The binder covers a largely hydrophobic patch of strands and loops, edged with polar groups, on the inhibitor I9 domain-containing protein of Rhizoctonia solani.

Target sequence: MARPPQATPTNLAAFIPCLSGTGIPNSYLVKLKASANLDQHLVSVQAQYHNDSPPFVLQYKFNPDLINGYSASMGQSVLKRLQKRSDVEAIYQTCK

The starting design, a 92-residue minibinder: SKELIKQIKKQIEFMIDFLEVLVEEMDEDQIERELMMLAEPVQMLLERMDDESELQKEIMKILKKLFKSKDDHKEVKKQLKKLEKKIKELEQ

Folding the sequences together gives this model.
């Protein structure tokens, strides 16, 4: 007998820290899943996390034909929440 | 301004030269991070220049190939060499 669907655990997006260089504080590169809409994601994230400290601040939006992602500043609280979003594939810490 | 463009161009050339040497020691995730870090100044440079130029279209094509090739060190090195040549051809 099949169980009814429950809230499935979402995959946690990979976080790749800057291990061999000096990481730039609060600076990250966010890669979305190929199926995600970059503009819709950014509208949602900017609305959701503008009151955090430090807040989410978009720094550069890549051409989605090149890479479906962006660079942004954010605090640890926002970072952890971004990792749990179903549309986020990976987050890289930027290196000096 | 012309000086900013010149500085961005030199930064890109340095990043390409450095990455060409190190790519053999990187895994796919490290290569992707470096490509994303490289792509930002390249896209910023192209946005400041005439975006209809054939050279700019060639540069974007090389970047797309780089991201598709992140699991193939030889192809990444090949495309990085092409990219640097094209960046050096850009007028300030």
């Amino acid at each position: 007998m099949a169980r009814p669907p429950q809230a499935t655990p979402t995959n946690l997006a990979a976080f790749i820290p800057c291990l061999s260089g000096t990481g730039i504080p609060n600076s990250y590169l966010v890669k979305l899943k190929a199926s995600a809409n970059l503009d819709q994601h950014l509208v949602s994230v900017q609305a959701q996390y503008h009151n955090d400290s430090p807040p989410f601040v978009l720094q550069y939006k890549f051409n989605p034909d090149l890479i479906n992602g962006y660079s942004a500043s954010m605090g640890q609280s926002v970072l952890k929440r971004l990792q749990k979003r179903s549309d986020v594939e990976a987050i890289y810490q930027t290196c000096k | 301004s012309k000086e900013l463009i010149k500085q961005i161009k030199k930064q890109i050339e340095f990043m390409i030269d450095f990455l060409e040497v190190l790519v053999e020691e990187m895994d796919e995730d490290q290569i992707e991070r470096e490509l994303m870090m490289l792509a930002e100044p390249v896209q910023m440079l192209l946005e400041r220049m005439d975006d209809e130029s054939e050279l700019q279209k060639e540069i974007m094509k090389i970047l797309k190939k780089l991201f598709k090739s992140k699991d193939d060190h030889k192809e990444v090195k090949k495309q990085l060499k092409k990219l640097e040549k094209k960046i050096k051809e850009l007028e300030q």

The binder's second helix lies across the patch, while its third meets the target loop around Leu66. All structures and effects on binding here are computed in silico, not measured. Each variant is made from, and compared with, the best design so far, called the parent sequence.

Binder Ala39, in the second helix, rests against target Phe62, and Leu63, in the third, against target Leu66. Would Ala39→Gln with Leu63→Ile be likely to compromise the binder's hold?

Result: Yes, the predicted hold is far weaker. Both new residues keep the same partners, so the contacts do not explain the loss, and neither mutation can be singled out.

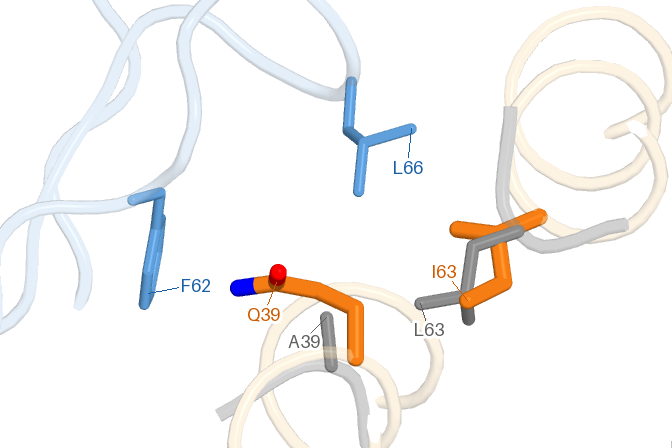
Ala39→Gln and Leu63→Ile beside target Phe62 and Leu66, with old side chains gray, new ones orange and target residues blue. Here and below, any dashes link polar atoms that lie close in one sampled model; the text goes by what most predictions agree on, which may be fewer bonds.

Binder Gln43, in the second helix, lies against target Tyr60 and Leu66. Which way does predicted affinity move with Gln43→Tyr?

Result: Sharply downward. The variant has no reliable modelled placement on the target. A bulky ring may not fit where the slender glutamine does.

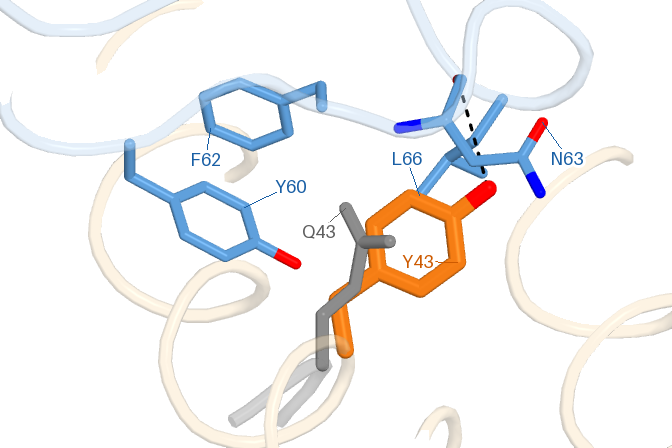
Gln43→Tyr with target Tyr60, Phe62, Asn63 and Leu66.

Binder Met36, midway along that helix, nestles among target Leu29, Phe62, Ile67 and Tyr92. Does Met36→Tyr leave predicted binding better or worse?

Result: Much worse. No convincing complex emerges. This hydrophobic hollow probably accommodates a flexible methionine more easily than a rigid ring with a polar tip.

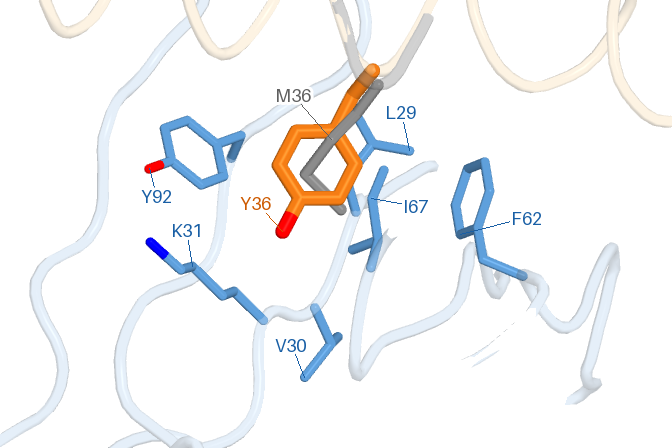
Met36→Tyr among target Leu29, Phe62, Ile67 and Tyr92.

With methionine still in that hollow, what would you predict for target engagement after Met36→Leu?

Result: Probably weaker engagement. Leucine touches the same residues, and binder Gln30 gains contact with target Leu19, so the contacts alone do not explain the decline. Taken with the tyrosine variant, it suggests that methionine's unbranched shape matters as well as its hydrophobicity.

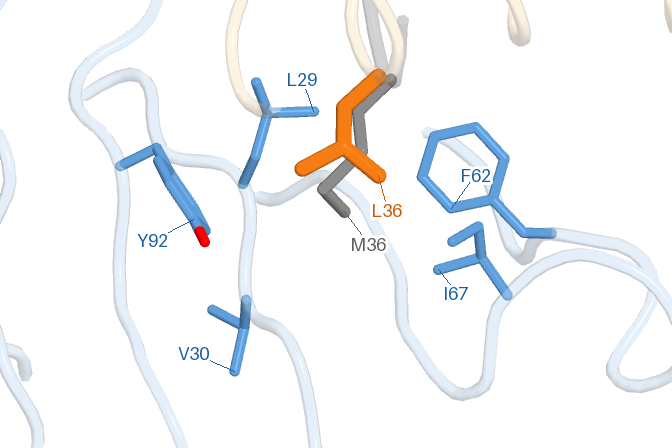
Met36→Leu among target Leu29, Phe62, Ile67 and Tyr92.

Binder Glu47, late in the second helix, leans on target Tyr60 and hydrogen-bonds to it. What, if anything, would you expect Glu47→Ala to do to binding strength?

Result: Probably weaken it. Alanine makes no lasting contact with the target. It is short and cannot accept a hydrogen bond, which suggests that a polar partner for Tyr60 is worth having.

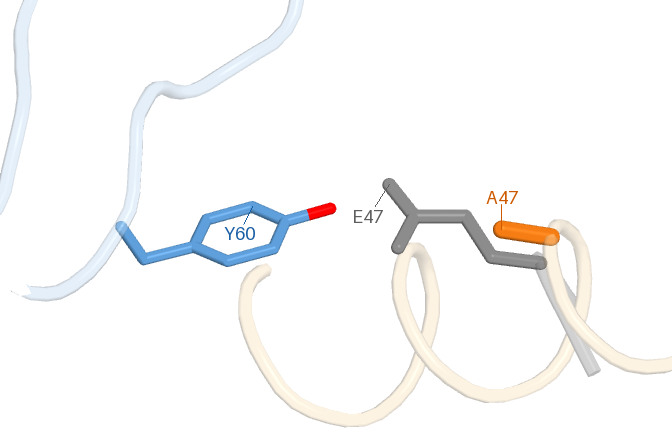
Glu47→Ala near target Tyr60.

Binder Met44, a turn earlier, also touches target Tyr60. Is Met44→Asn likely to compromise the hold?

Result: Unlikely; the predicted hold stays about the same, and the parent sequence is kept. Asparagine only grazes Tyr60, so methionine's packing here seems to contribute little.

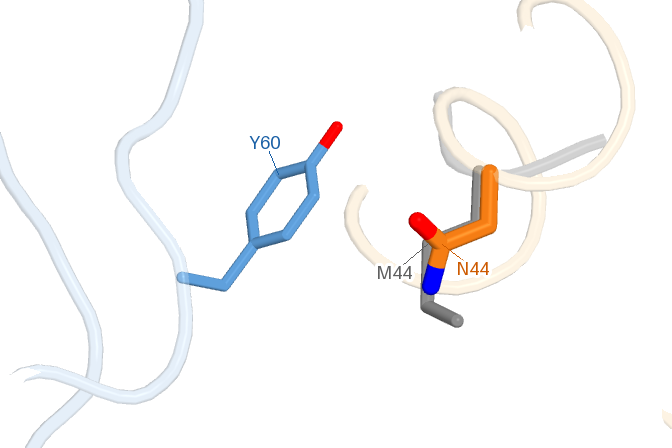
Met44→Asn near target Tyr60.

In the second helix, binder Arg33 hydrogen-bonds to the backbone of target Pro17 and lies against Tyr92 and Cys95. Binder Glu40 touches target Tyr60 and Phe62 and hydrogen-bonds to Ser71. In which direction do Arg33→Ile and Glu40→Asp move predicted affinity?

Result: Steeply downward, leaving the binder's position uncertain. Isoleucine's side chain cannot hydrogen-bond, and aspartate has less reach than glutamate. Either or both could be responsible.

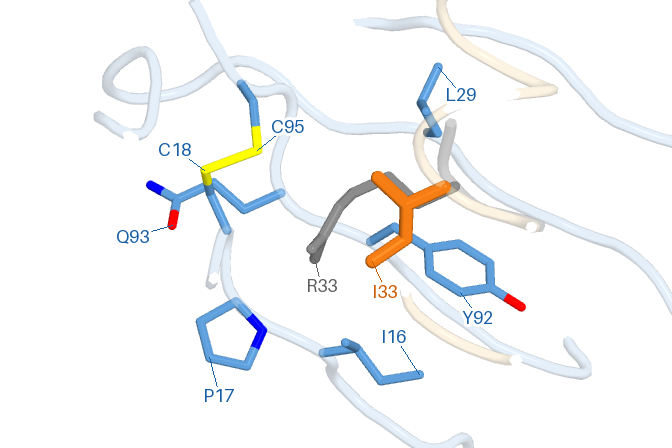
Arg33→Ile with target Ile16, Pro17, Tyr92 and Cys95.

Binder Glu47 hydrogen-bonds to target Tyr60, while Phe67, in the third helix, sits against target Leu66 and Ile67. Is predicted binding better or worse with Glu47→Arg and Phe67→Pro?

Result: Far worse, with no dependable bound arrangement. Arginine reverses the charge beside Tyr60, and proline removes an aromatic surface and tends to disrupt helices. The pair cannot show how much each costs.

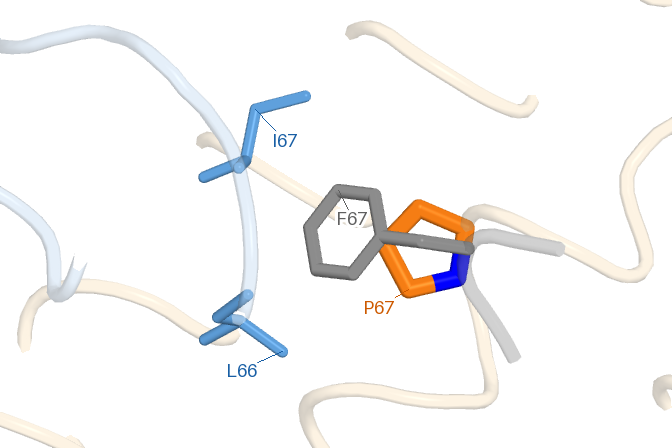
Phe67→Pro near target Leu66 and Ile67, with the variant laid onto the parent sequence's pose.

Binder Phe67 thus still covers target Leu66 and Ile67. What consequence would you predict for engagement from Phe67→Met?

Result: Probably no real change, and the mutation is not retained. Methionine covers the same residues, although binder Met36 loses touch with target Phe62. A sizeable hydrophobic side chain appears sufficient here, even without a ring.

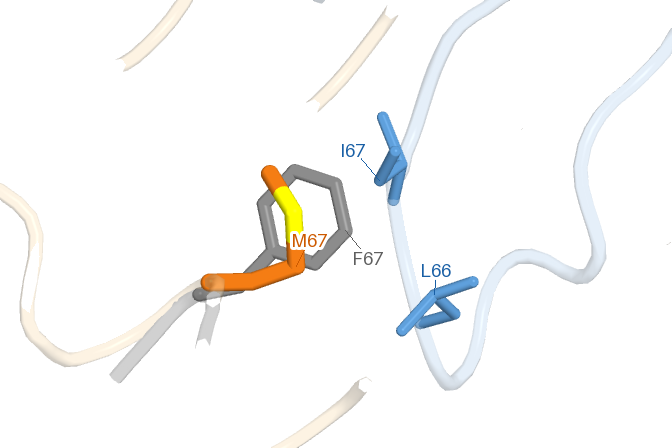
Phe67→Met against target Leu66 and Ile67.

Binder Gln30, early in the second helix, makes no persistent contact with the target. What would you expect Gln30→His to do to the strength of binding?

Result: Probably strengthen it, and this variant becomes the parent sequence. Histidine brushes target Ile16 and Pro17, and binder Arg33 gains a hydrogen bond to the Ile16 backbone. The ring may help settle this edge of the interface, partly through its neighbour.

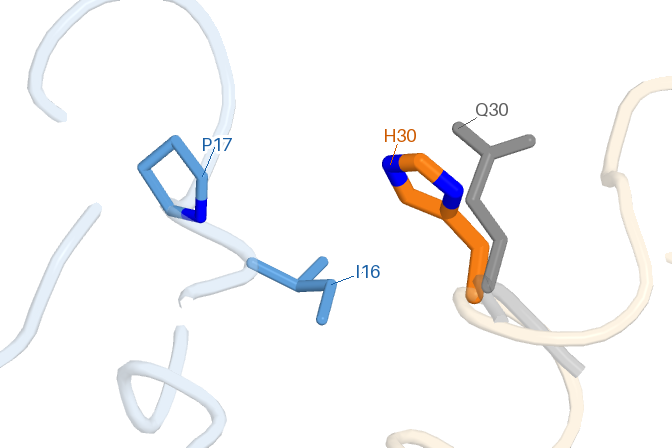
Gln30→His beside target Ile16 and Pro17.

In the new parent sequence, binder Gln43 still meets target Tyr60 and Leu66. Would Gln43→His be likely to loosen the hold?

Result: Yes, the predicted hold is greatly weakened, and the binder finds no well-defined seat. Histidine is smaller than tyrosine, yet both fare badly, suggesting that this site is poorly shaped for rings.

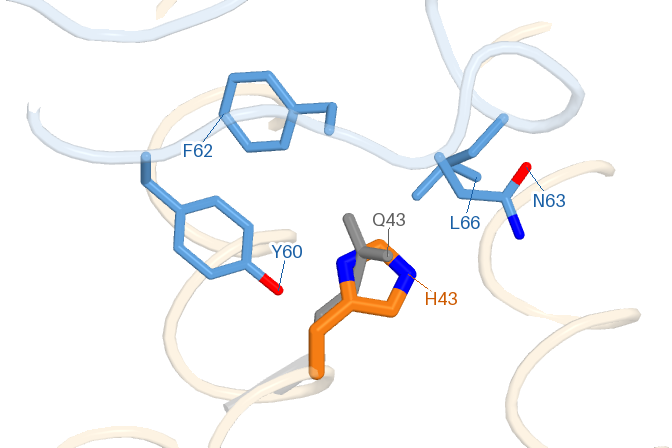
Gln43→His with target Tyr60, Phe62, Asn63 and Leu66, the variant laid onto the parent sequence's pose.

Binder Arg33 now hydrogen-bonds to the backbone of target Ile16 and Pro17 while touching Tyr92 and Cys95, and binder Gln43 lies against target Tyr60 and Leu66. Where does predicted affinity go with Arg33→Ser and Gln43→Val?

Result: A long way down, with no trustworthy model of the complex. Serine may be too short to reach the target backbone, while valine is short, branched and less comfortable in a helix. Their effects cannot be separated.

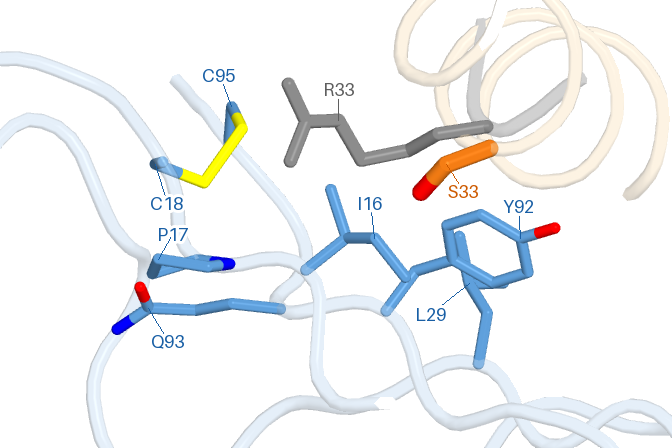
Arg33→Ser with target Ile16, Pro17, Tyr92 and Cys95, the variant laid onto the parent sequence's pose.

Binder Met44 touches target Tyr60, and binder Leu63 touches target Leu66. Do Met44→Ile and Leu63→Trp leave predicted binding better or worse?

Result: Much worse; how the binder would sit is unresolved. Since position 44 tolerates asparagine, crowding by tryptophan is a plausible cause, but isoleucine's branching could also matter.

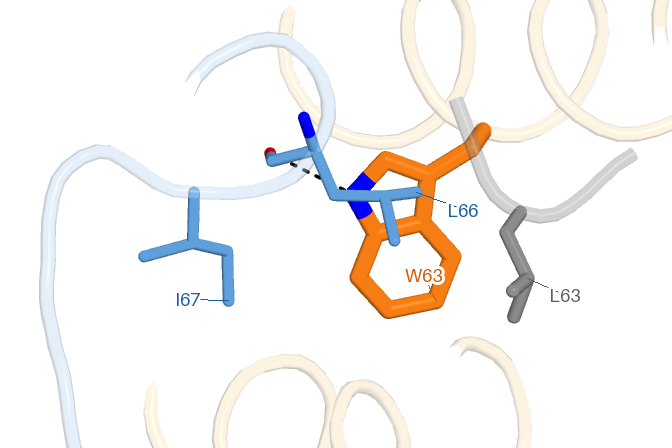
Leu63→Trp near target Leu66 and Ile67.

Binder Arg33 still links the backbone of target Ile16 and Pro17 with Tyr92 and Cys95, and binder Gln43 still meets target Tyr60 and Leu66. What do you predict for engagement with Arg33→Gln and Gln43→Glu?

Result: Probably stronger engagement, and both mutations join His30 in the parent sequence. Gln33 hydrogen-bonds to the backbone of target Ile16 and Gln93 and stays against Tyr92 and Cys95. Glu43 touches and hydrogen-bonds to target Tyr60. Binder His30 gains a hydrogen bond to the target's Pro17 backbone and contact with Leu19.

Meanwhile, binder Glu40 loses its bond to target Ser71, and binder Met44 and Glu47 lose their contact and bond, respectively, with target Tyr60. Glu43 seems to take over as that tyrosine's partner, while Gln33's amide bridges two stretches of target backbone. Neither mutation can be credited alone.

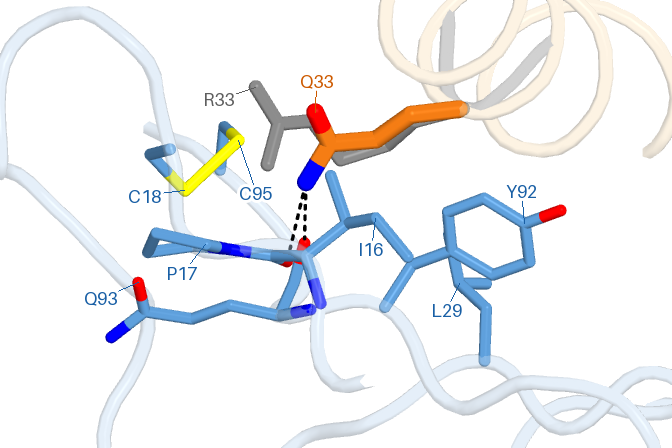
Arg33→Gln with target Ile16, Pro17, Tyr92, Gln93 and Cys95.

In the second helix, binder Asp29 touches target Ile16, and Met37 lies against target Thr94 and Cys95. What, if anything, should Asp29→Ala with Met37→Gln do to binding strength?

Result: Probably very little, so the parent sequence stands. Alanine just skims target Ile16 and Tyr92. Glutamine keeps methionine's partners, reaches target Leu29 and hydrogen-bonds to the Cys95 backbone. A gain and a loss may cancel, or both mutations may matter little.

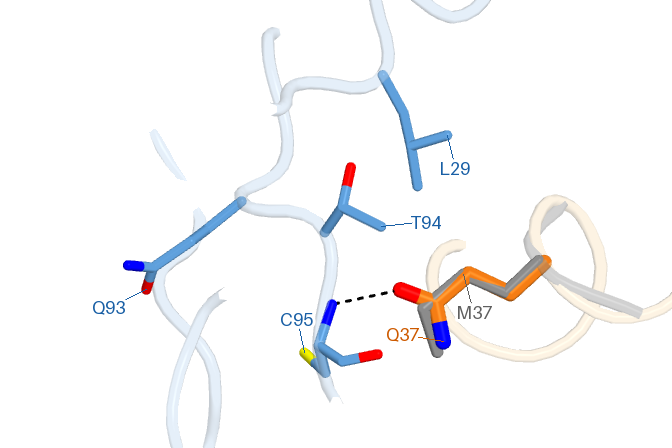
Met37→Gln with target Leu29, Thr94 and Cys95.

Binder Met37 rests on target Thr94 and Cys95, and binder Phe67 on target Leu66 and Ile67. Are Met37→Gln and Phe67→Leu together likely to compromise the hold?

Result: Yes, the predicted hold weakens. Both keep their partners, and Gln37 bonds to the target's Cys95 backbone. Binder Gln33 adds a bond to the target's Pro17 backbone, and binder Glu40 regains target Phe62 and Ser71. However, binder Met36 and Ala39 lose target Phe62, and binder Glu32 loses target Ile67. The added hydrogen bonds may not repay the looser central packing.

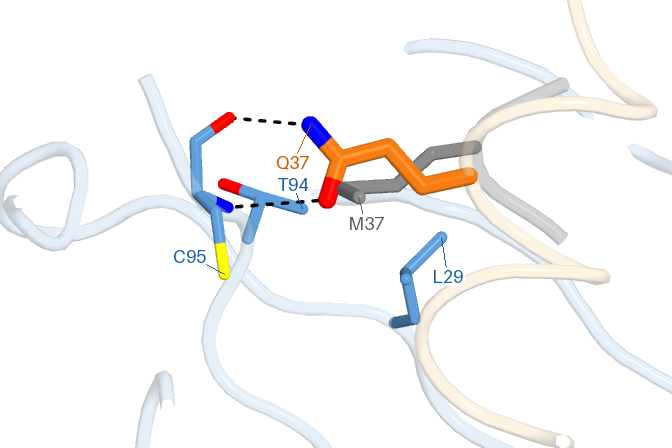
Met37→Gln with target Leu29, Thr94 and Cys95.

In the third helix, binder Gln56 has no regular target contact, while Phe67 covers target Leu66 and Ile67. Which way does predicted affinity move with Gln56→Asn and Phe67→Leu?

Result: It stays roughly put, and neither mutation is kept. Asn56 also stays clear of the target, and Leu67 keeps phenylalanine's partners. Binder Glu43 gains target Asn63, while binder Glu32 and Met36 again lose target Ile67 and Phe62, respectively. Leucine thus seems tolerable at 67, and the previous decline may involve Gln37 or the combination.

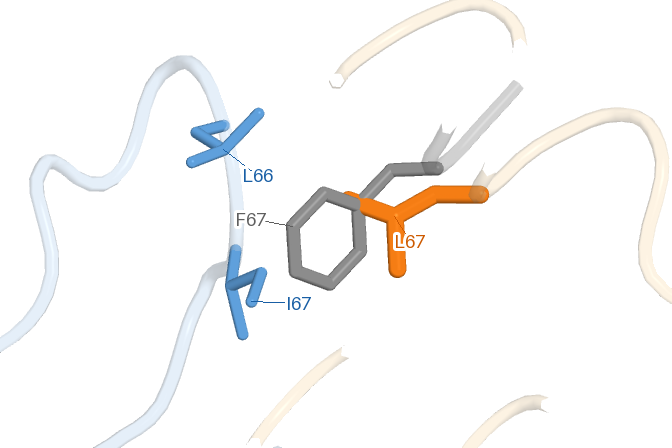
Phe67→Leu against target Leu66 and Ile67.

The best design overall carries Gln30→His, Arg33→Gln and Gln43→Glu. It is predicted to bind better than the starting design, through a confidently modelled interface.

Final sequence: SKELIKQIKKQIEFMIDFLEVLVEEMDEDHIEQELMMLAEPVEMLLERMDDESELQKEIMKILKKLFKSKDDHKEVKKQLKKLEKKIKELEQ

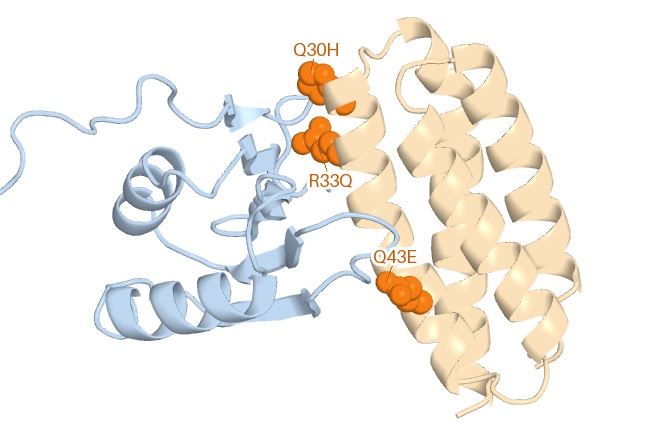
The whole final complex, with the target pale blue, the binder pale orange and side chains that differ from the start as orange spheres.

The predictions favor a flexible hydrophobic centre, with binder Met36 among target Leu29, Phe62, Ile67 and Tyr92. Beside it, the best design keeps a small Ala39 against target Phe62, and Leu63 against target Leu66, though neither is tested alone. Position 67 accepts phenylalanine, methionine and apparently leucine over target Leu66 and Ile67.

Around this centre, the predictions favor polar side chains with enough reach: binder His30 at the target's Ile16–Leu19 stretch, and Gln33 bonding to target backbone, paired with Glu43 bonding to target Tyr60. Binder Glu32, never varied, forms a salt bridge with target Lys31 and a hydrogen bond with Tyr92. Position 44 appears to need no hydrophobic contact.

The predictions argue against rings at binder position 43, tyrosine or leucine at 36, and removing Glu47 while it is Tyr60's hydrogen-bond partner. Isoleucine or serine at 33, isoleucine or tryptophan at 63, and proline at 67 also look risky, although each appears only alongside another mutation.